Scientist: The target is a CPXCG motif-containing cysteine-rich protein from a Gammaproteobacteria bacterium, possibly one domain of it. The binder is a 94-residue minibinder.
Target sequence: MNIVTSRLHCPYCGKLFELEMEENAQEDDLIEECPLCGSPVDIRLVLDEDGKVIDAEIHRADGDTDE
Starting binder sequence: SMAMTHATHAQKLMDFHNMTIRKAGPDSAEARELARQGRALQRQIDAVKRAIVGGRLSDVVAVLRLRLLMKRLRKLALRAKKLLRAVRRARHHQ

Predicted structure:
Amino acid sequence: MNIVTSRLHCPYCGKLFELEMEENAQEDDLIEECPLCGSPVDIRLVLDEDGKVIDAEIHRADGDTDE
Amino acid sequence: SMAMTHATHAQKLMDFHNMTIRKAGPDSAEARELARQGRALQRQIDAVKRAIVGGRLSDVVAVLRLRLLMKRLRKLALRAKKLLRAVRRARHHQ
């Protein structure tokens, strides 16, 4: 199991934290919490052409940008 | 304490899970199942909190238990959010 790490700014408290993710993701998004303020965050995984995780995008979990 | 901080974070995610089910509509079979599983996790979180307050559980052990419960809760909350997305998509196509 290979681990990919991404550095993300919490959309609530603004603080930086590291997120560890499996390279072979079974899903294209996750729910996590900020380790500092505890607020739930939505993580959108960025995949390469082989389907491996290379990065992540972070959003407020309750912000729910409609698509 | 560290344990109570973890318990606070767990409760924030539980509140998100419950609100997500409310937004999705509580009537579908999946919404009912997600709510049932959420109540089961809430009882387990509450039991850990009571054990901390009652002095029956060390801070370290309580943190480890809350981390395991939190892992399960993240997966549950993701299912609730996927349900909400599906409901919103169905309305968009009507």
How does the starting design sit?

Colleague: Every structure and outcome we discuss comes from a structure prediction model; no assay has measured any of it. In the model, helices 1 and 3 of the binder face the target, while helix 2 stays away. From helix 1, His9 and Lys12 meet the target's Cys37 and Gly38, and Phe16 rests against its Pro40 and Ala61. From helix 3, Met70, Arg74, Leu78, Lys81, Lys82, Arg85 and Arg88 run along a surface rich in acids: Glu27, Asp29, Glu32, Glu33, Asp42 and Asp66. This design is our first reference.

Scientist: Take Arg74, in the middle of helix 3. What does the swap R74H do?

Colleague: Arg74 lies against the target's Glu32 and forms salt bridges with Glu32 and Glu33. R74H is predicted to be strongly damaging, so the reference stays. The model no longer places the binder with any confidence. Histidine is shorter and mostly uncharged at neutral pH, so it probably answers the two glutamates poorly.

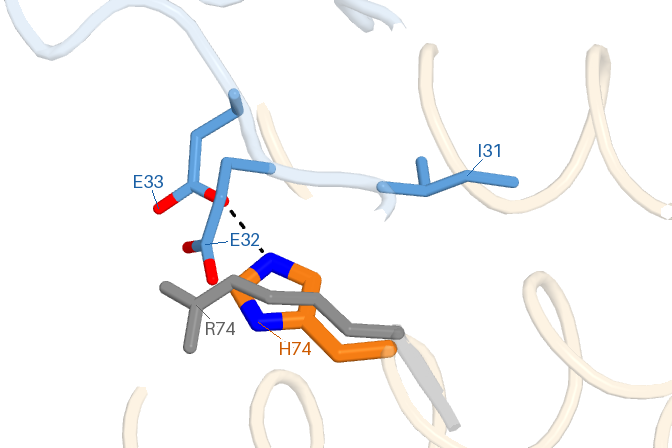
Close-up of R74H, old side chain gray and new one orange, with target residues Ile31, Glu32 and Glu33 in blue. Each close-up shows one of several predicted models, with close polar atoms joined by dashes; the text follows the consensus of the predictions, so the two can differ.

Scientist: And proline at the same place, R74P?

Colleague: The same contacts with Glu32 and Glu33 are at stake. This candidate is predicted to be damaging, and it isn't carried forward. Again no dependable placement emerges. Proline has no charge to offer the acids, and it tends to disrupt a helix, so either effect could contribute.

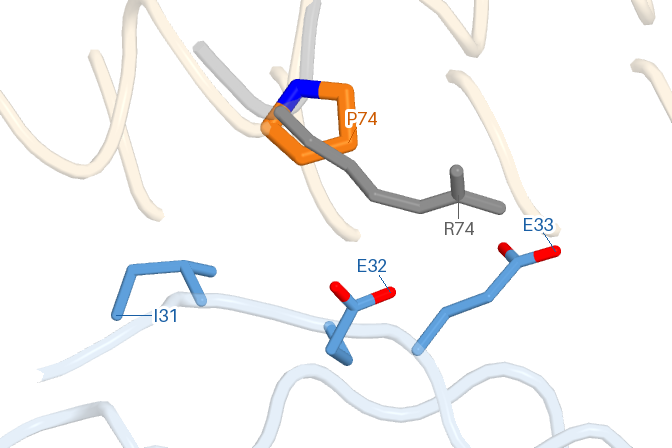
Close-up of R74P with target residues Ile31, Glu32 and Glu33.

Scientist: The next candidate joins two swaps, K12E + L78E. What do the original residues do?

Colleague: Lys12, on helix 1, hydrogen-bonds to the backbone of the target's Cys37 and lies on Gly38. Leu78, on helix 3, covers Asp29, Leu30 and Ile31. Together the swaps are predicted to be strongly damaging, and the reference is unchanged. The model loses its grip on how the partners fit. Two new negative charges facing an acidic target are a likely cause, though the pair can't tell us which glutamate matters more.

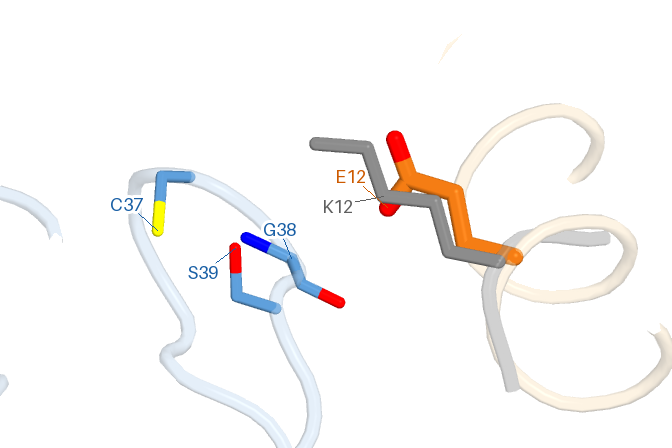
Close-up of K12E, laid onto the earlier design's pose, with target residues Cys37, Gly38 and Ser39.

Scientist: What about K12Q + K82Y?

Colleague: Lys12 has the Cys37 and Gly38 contacts just described, and Lys82, on helix 3, forms a salt bridge with the target's Glu27. The combination is predicted to be strongly damaging; we keep the reference. No reliable arrangement of the complex remains. Both swaps remove a positive charge near an acidic surface, which may be the shared problem, but their effects can't be separated.

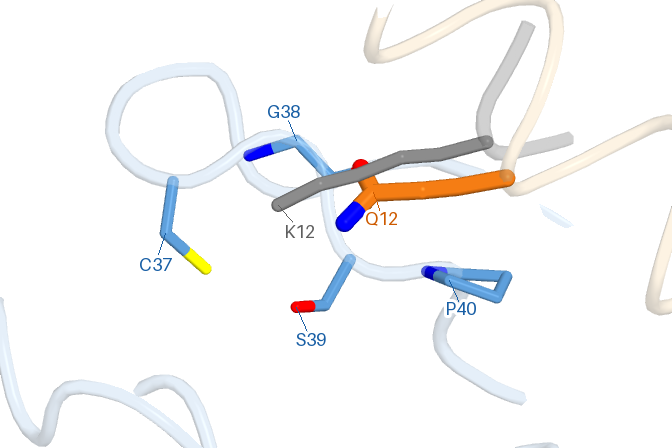
Close-up of K12Q with target residues Cys37, Gly38, Ser39 and Pro40.

Scientist: Now a single swap at Leu78: L78I.

Colleague: Leu78 sits over Asp29, Leu30 and Ile31. Replacing it with isoleucine is predicted to be damaging, so the leucine stays. The predicted placement becomes uncertain, leaving no contacts to compare. Isoleucine is just as greasy and about as large, but branches differently, so side-chain shape may matter here. That is only a guess.

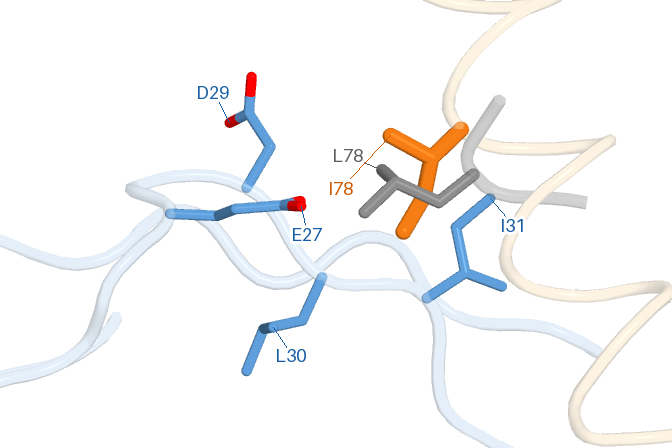
Close-up of L78I with target residues Glu27, Asp29, Leu30 and Ile31.

Scientist: On helix 1, how does F16L fare?

Colleague: Phe16 rests against the target's Pro40 and Ala61. F16L is predicted to be tolerated, with about the same result, and the reference keeps its phenylalanine. Leu16 still meets Pro40 and Ala61 and also reaches Ile31 and Asp62. Elsewhere, the binder's Met19 now touches Asp62 and Lys81 touches Asp42. A smaller greasy side chain seems able to do the same job.

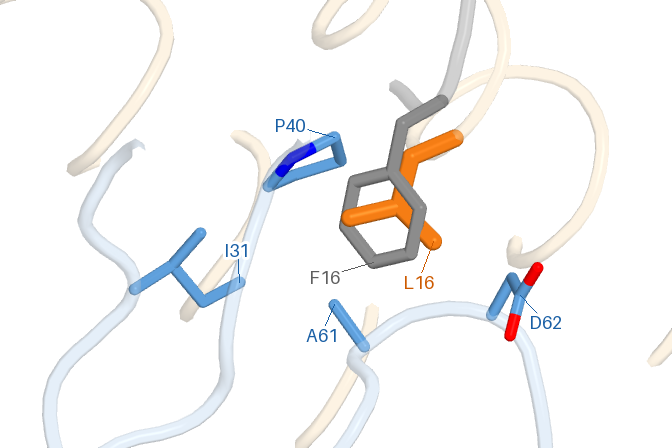
Close-up of F16L with target residues Ile31, Pro40, Ala61 and Asp62.

Scientist: Back to Arg74, with R74N.

Colleague: Once more the residue being replaced is the one bridging Glu32 and Glu33. The prediction for R74N is damaging, and the arginine remains in the reference. The model can't fix the binder's position. Asparagine is polar but short and uncharged, so it can't replace those salt bridges.

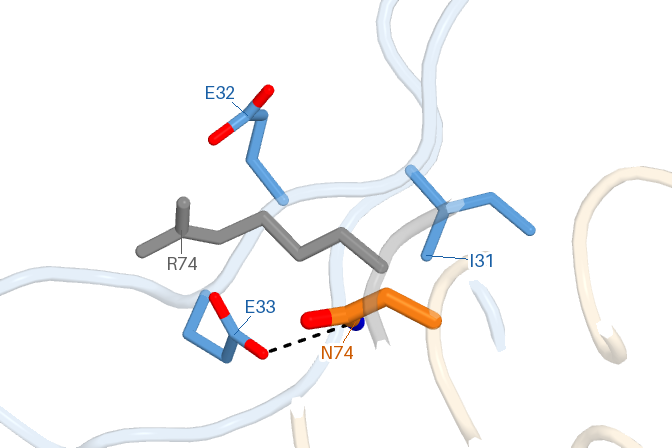
Close-up of R74N with target residues Ile31, Glu32 and Glu33.

Scientist: Met70 is one turn before Arg74. What happens with M70W?

Colleague: Met70 lies against the target's Glu33. M70W is predicted to be tolerated, neither helping nor hurting noticeably, so the reference stands. Trp70 covers Glu32 as well as Glu33, but the whole binder shifts. His9 and Lys23 gain hydrogen bonds, to Glu33 and to the backbone of Gly63, and Arg67 gains a salt bridge with Glu33. In return, His9 leaves Cys37, Phe16 leaves Pro40 and Arg74 no longer rests on Glu32. The gains and losses may roughly cancel.

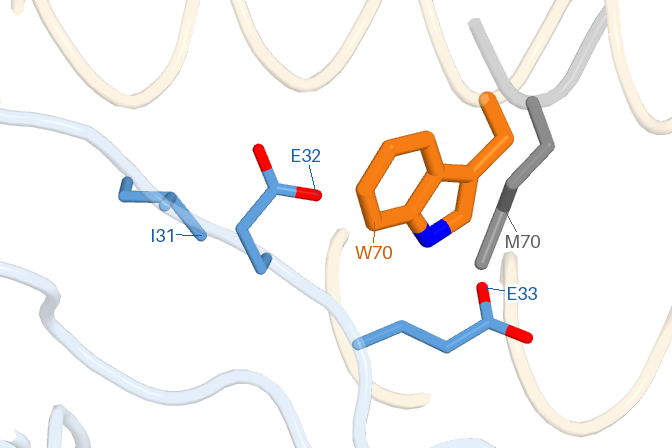
Close-up of M70W with target residues Ile31, Glu32 and Glu33.

Scientist: Lys82 came up earlier, alongside a swap at Lys12. What does K82H do alone?

Colleague: Lys82 holds a salt bridge with the target's Glu27. K82H is predicted to be advantageous, and it becomes the new reference. His82 rests against Glu27 and Asp29 and hydrogen-bonds to Asp29. Nearby, Lys81 gains a salt bridge with Asp29 but gives up its hydrogen bond to the backbone of Ala61. Histidine's polar ring can both lie against a neighbor and hydrogen-bond to an acid, which plausibly suits this spot.

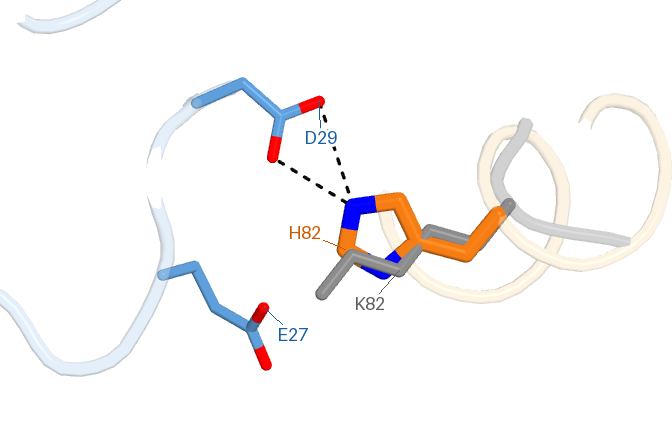
Close-up of K82H with target residues Glu27 and Asp29.

Scientist: With His82 in place, try L78W.

Colleague: Leu78 still covers Asp29, Leu30 and Ile31. L78W is predicted to be advantageous and is carried forward. Trp78 keeps all three neighbors, adds Glu27, and hydrogen-bonds to Asp29 at both its backbone and its side chain. Tryptophan is larger than leucine and, unlike it, can hydrogen-bond, which likely explains the gain.

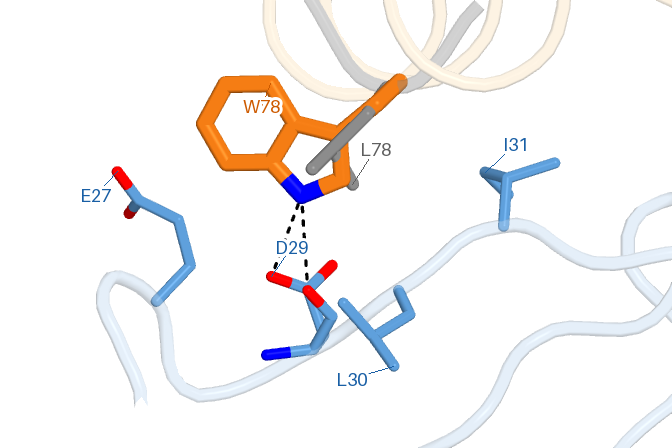
Close-up of L78W with target residues Glu27, Asp29, Leu30 and Ile31.

Scientist: Next comes a pair, T20V + M70K.

Colleague: Thr20, on helix 1, has no steady contact with the target; Met70 rests on Glu33. Together the swaps are predicted to be advantageous, and both enter the reference. Lys70 stays against Glu33 and adds a salt bridge with it, as opposite charges should allow. Val20 only grazes Thr65, while its helix 1 neighbors Met19 and Lys23 now touch Thr65, Lys23 also hydrogen-bonding to its backbone. How much each swap contributes is not resolved.

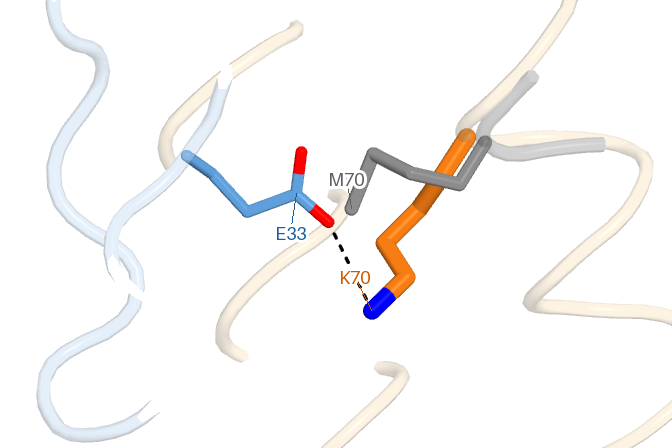
Close-up of M70K with target residue Glu33.

Scientist: What if two greasy residues become asparagine, F16N + L84N?

Colleague: In the current reference, Phe16 contacts Pro40, Ala61 and Asp62, and Leu84, on helix 3, lies against Thr65. This candidate is predicted to be strongly damaging, so neither asparagine is kept. The predicted complex loses any clear arrangement. Polar asparagine is a poor substitute for greasy contact, which may apply at both sites; the pair doesn't show which loss weighs more.

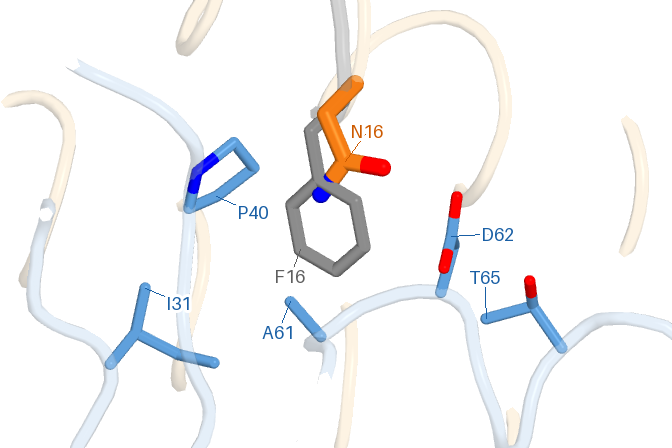
Close-up of F16N, laid onto the earlier design's pose, with target residues Ile31, Pro40, Ala61, Asp62 and Thr65.

Scientist: Does Lys70 matter by itself? Consider K70A.

Colleague: Lys70 lies along Glu33 and forms a salt bridge with it. K70A is predicted to be damaging, and the lysine stays. Ala70 merely brushes Glu33. Alanine is short and uncharged, so the lost salt bridge is the likely reason. This supports a role for Lys70, though it doesn't measure what Val20 adds.

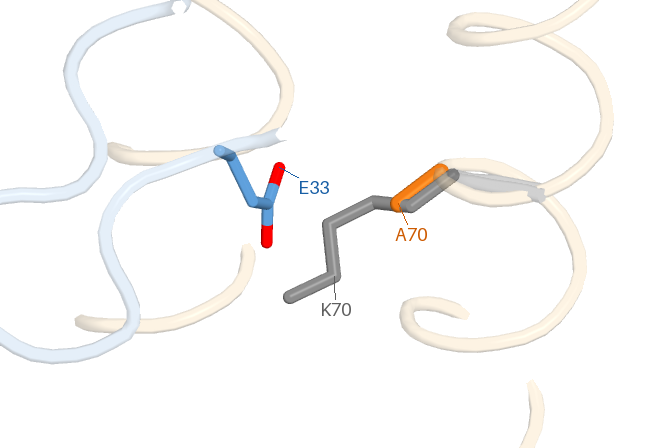
Close-up of K70A with target residue Glu33.

Scientist: One turn earlier on helix 3, what about R67K?

Colleague: Arg67 makes no steady contact with the target in this reference. R67K is predicted to be tolerated, with no real change, and the arginine is retained. Lys67 makes no steady contact either. The swap also preserves the positive charge, so a flat result is unsurprising.

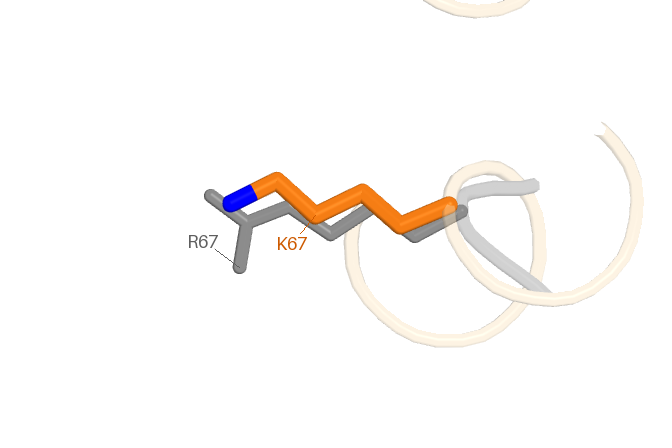
Close-up of R67K, where no target residue is close enough to be drawn.

Scientist: And K23L + R74K?

Colleague: Lys23 touches Thr65 and hydrogen-bonds to its backbone. Arg74 rests on Ile31 and Glu32 and bridges Glu32 and Glu33. The double swap is predicted to be strongly damaging; the reference doesn't move. The model finds no trustworthy placement. Leucine's side chain can't hydrogen-bond, so Lys23's link to Thr65 can't be kept. Lysine at 74 does keep the positive charge, so whether that swap hurts at all is unclear.

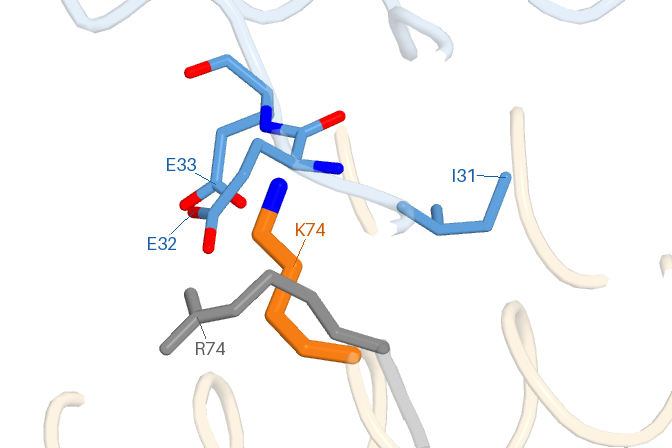
Close-up of R74K, laid onto the earlier design's pose, with target residues Ile31, Glu32 and Glu33.

Scientist: Suppose the starting residues return at two positions: W78L + H82K.

Colleague: Trp78 touches Glu27, Asp29, Leu30 and Ile31 and hydrogen-bonds to Asp29, as does His82. Reverting both is predicted to be damaging, so Trp78 and His82 remain. Leu78 keeps only Ile31, and Lys82 just skims Asp29. Lys81 trades its Asp29 salt bridge for contact with Ile31 and a hydrogen bond to the backbone of Ala61, and Phe16 also reaches Ile31. The thinner contact around Asp29 probably outweighs those gains.

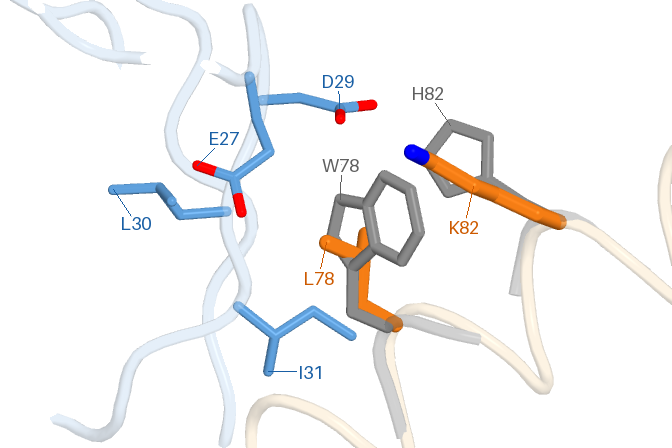
Close-up of W78L + H82K with target residues Glu27, Asp29, Leu30 and Ile31.

Scientist: What about helix 2, with A47Q?

Colleague: Ala47 has no steady contact with the target. A47Q is predicted to be tolerated, leaving the result about level, and the reference keeps alanine. Gln47 finds no lasting contact either, which fits a helix facing away from the target.

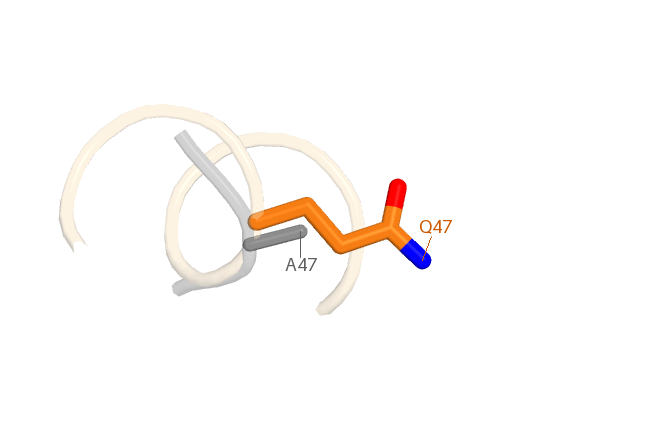
Close-up of A47Q, where no target residue is close enough to be drawn.

Scientist: And K12L + A77E?

Colleague: Lys12 hydrogen-bonds to the backbone of Cys37 and lies on Gly38; Ala77, on helix 3, only just meets Ile31. The pair is predicted to be strongly damaging, and the reference holds. The binder's position can no longer be predicted with confidence. Leucine can't make the hydrogen bond, and glutamate adds negative charge near an acidic surface. Either could be responsible.

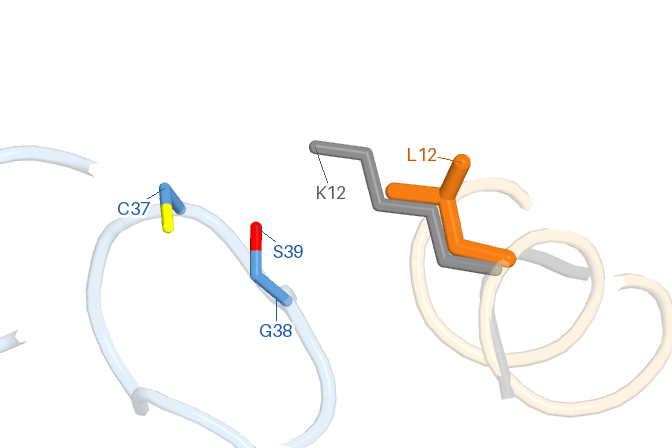
Close-up of K12L, laid onto the earlier design's pose, with target residues Cys37, Gly38 and Ser39.

Scientist: Where does that leave the best design?

Colleague: It is the reference carrying K82H, L78W, T20V and M70K, predicted to be far better than the start, with a confidently modelled interface.
Final binder sequence: SMAMTHATHAQKLMDFHNMVIRKAGPDSAEARELARQGRALQRQIDAVKRAIVGGRLSDVVAVLRLRLLKKRLRKLAWRAKHLLRAVRRARHHQ

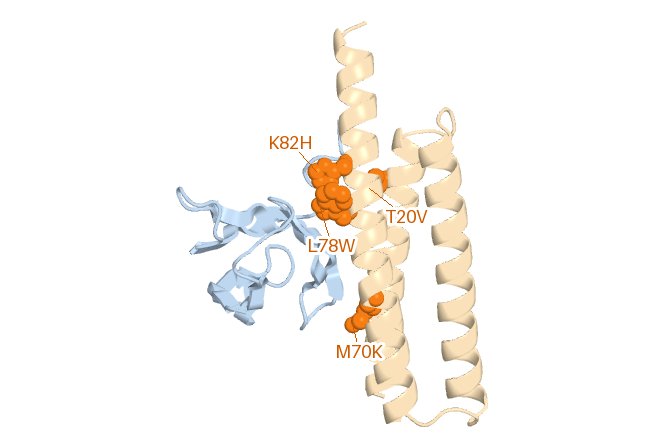
The whole final complex, target pale blue and binder pale orange, with the side chains that differ from the start shown as orange spheres.

Scientist: So what does this target want from a binder?

Colleague: The predictions favor positive charge on helix 3, facing the target's acids. Arg74 is the clearest case: histidine, proline and asparagine each do worse there alone, while lysine is untested by itself. Lys70 suits Glu33, and cutting it to alanine hurts. Lys81, Arg85 and Arg88 also meet acids, but no swap tests them.

Around Asp29, they favor a large aromatic that can hydrogen-bond at 78, and histidine at 82. Each helps when introduced alone; isoleucine at 78 does not.

On helix 1, position 16 appears to want a greasy side chain, either phenylalanine or leucine. Lys12, and Lys23 near Thr65, look worth keeping, but every swap there came with a partner, so that advice is tentative. The same doubt covers Leu84 and the value of Val20.

What to avoid is losing positive charge opposite Glu32 and Glu33 and, more tentatively, placing negative charge at 12, 77 or 78. Positions 47 and 67 have little influence in the swaps tried, so they offer room for other needs.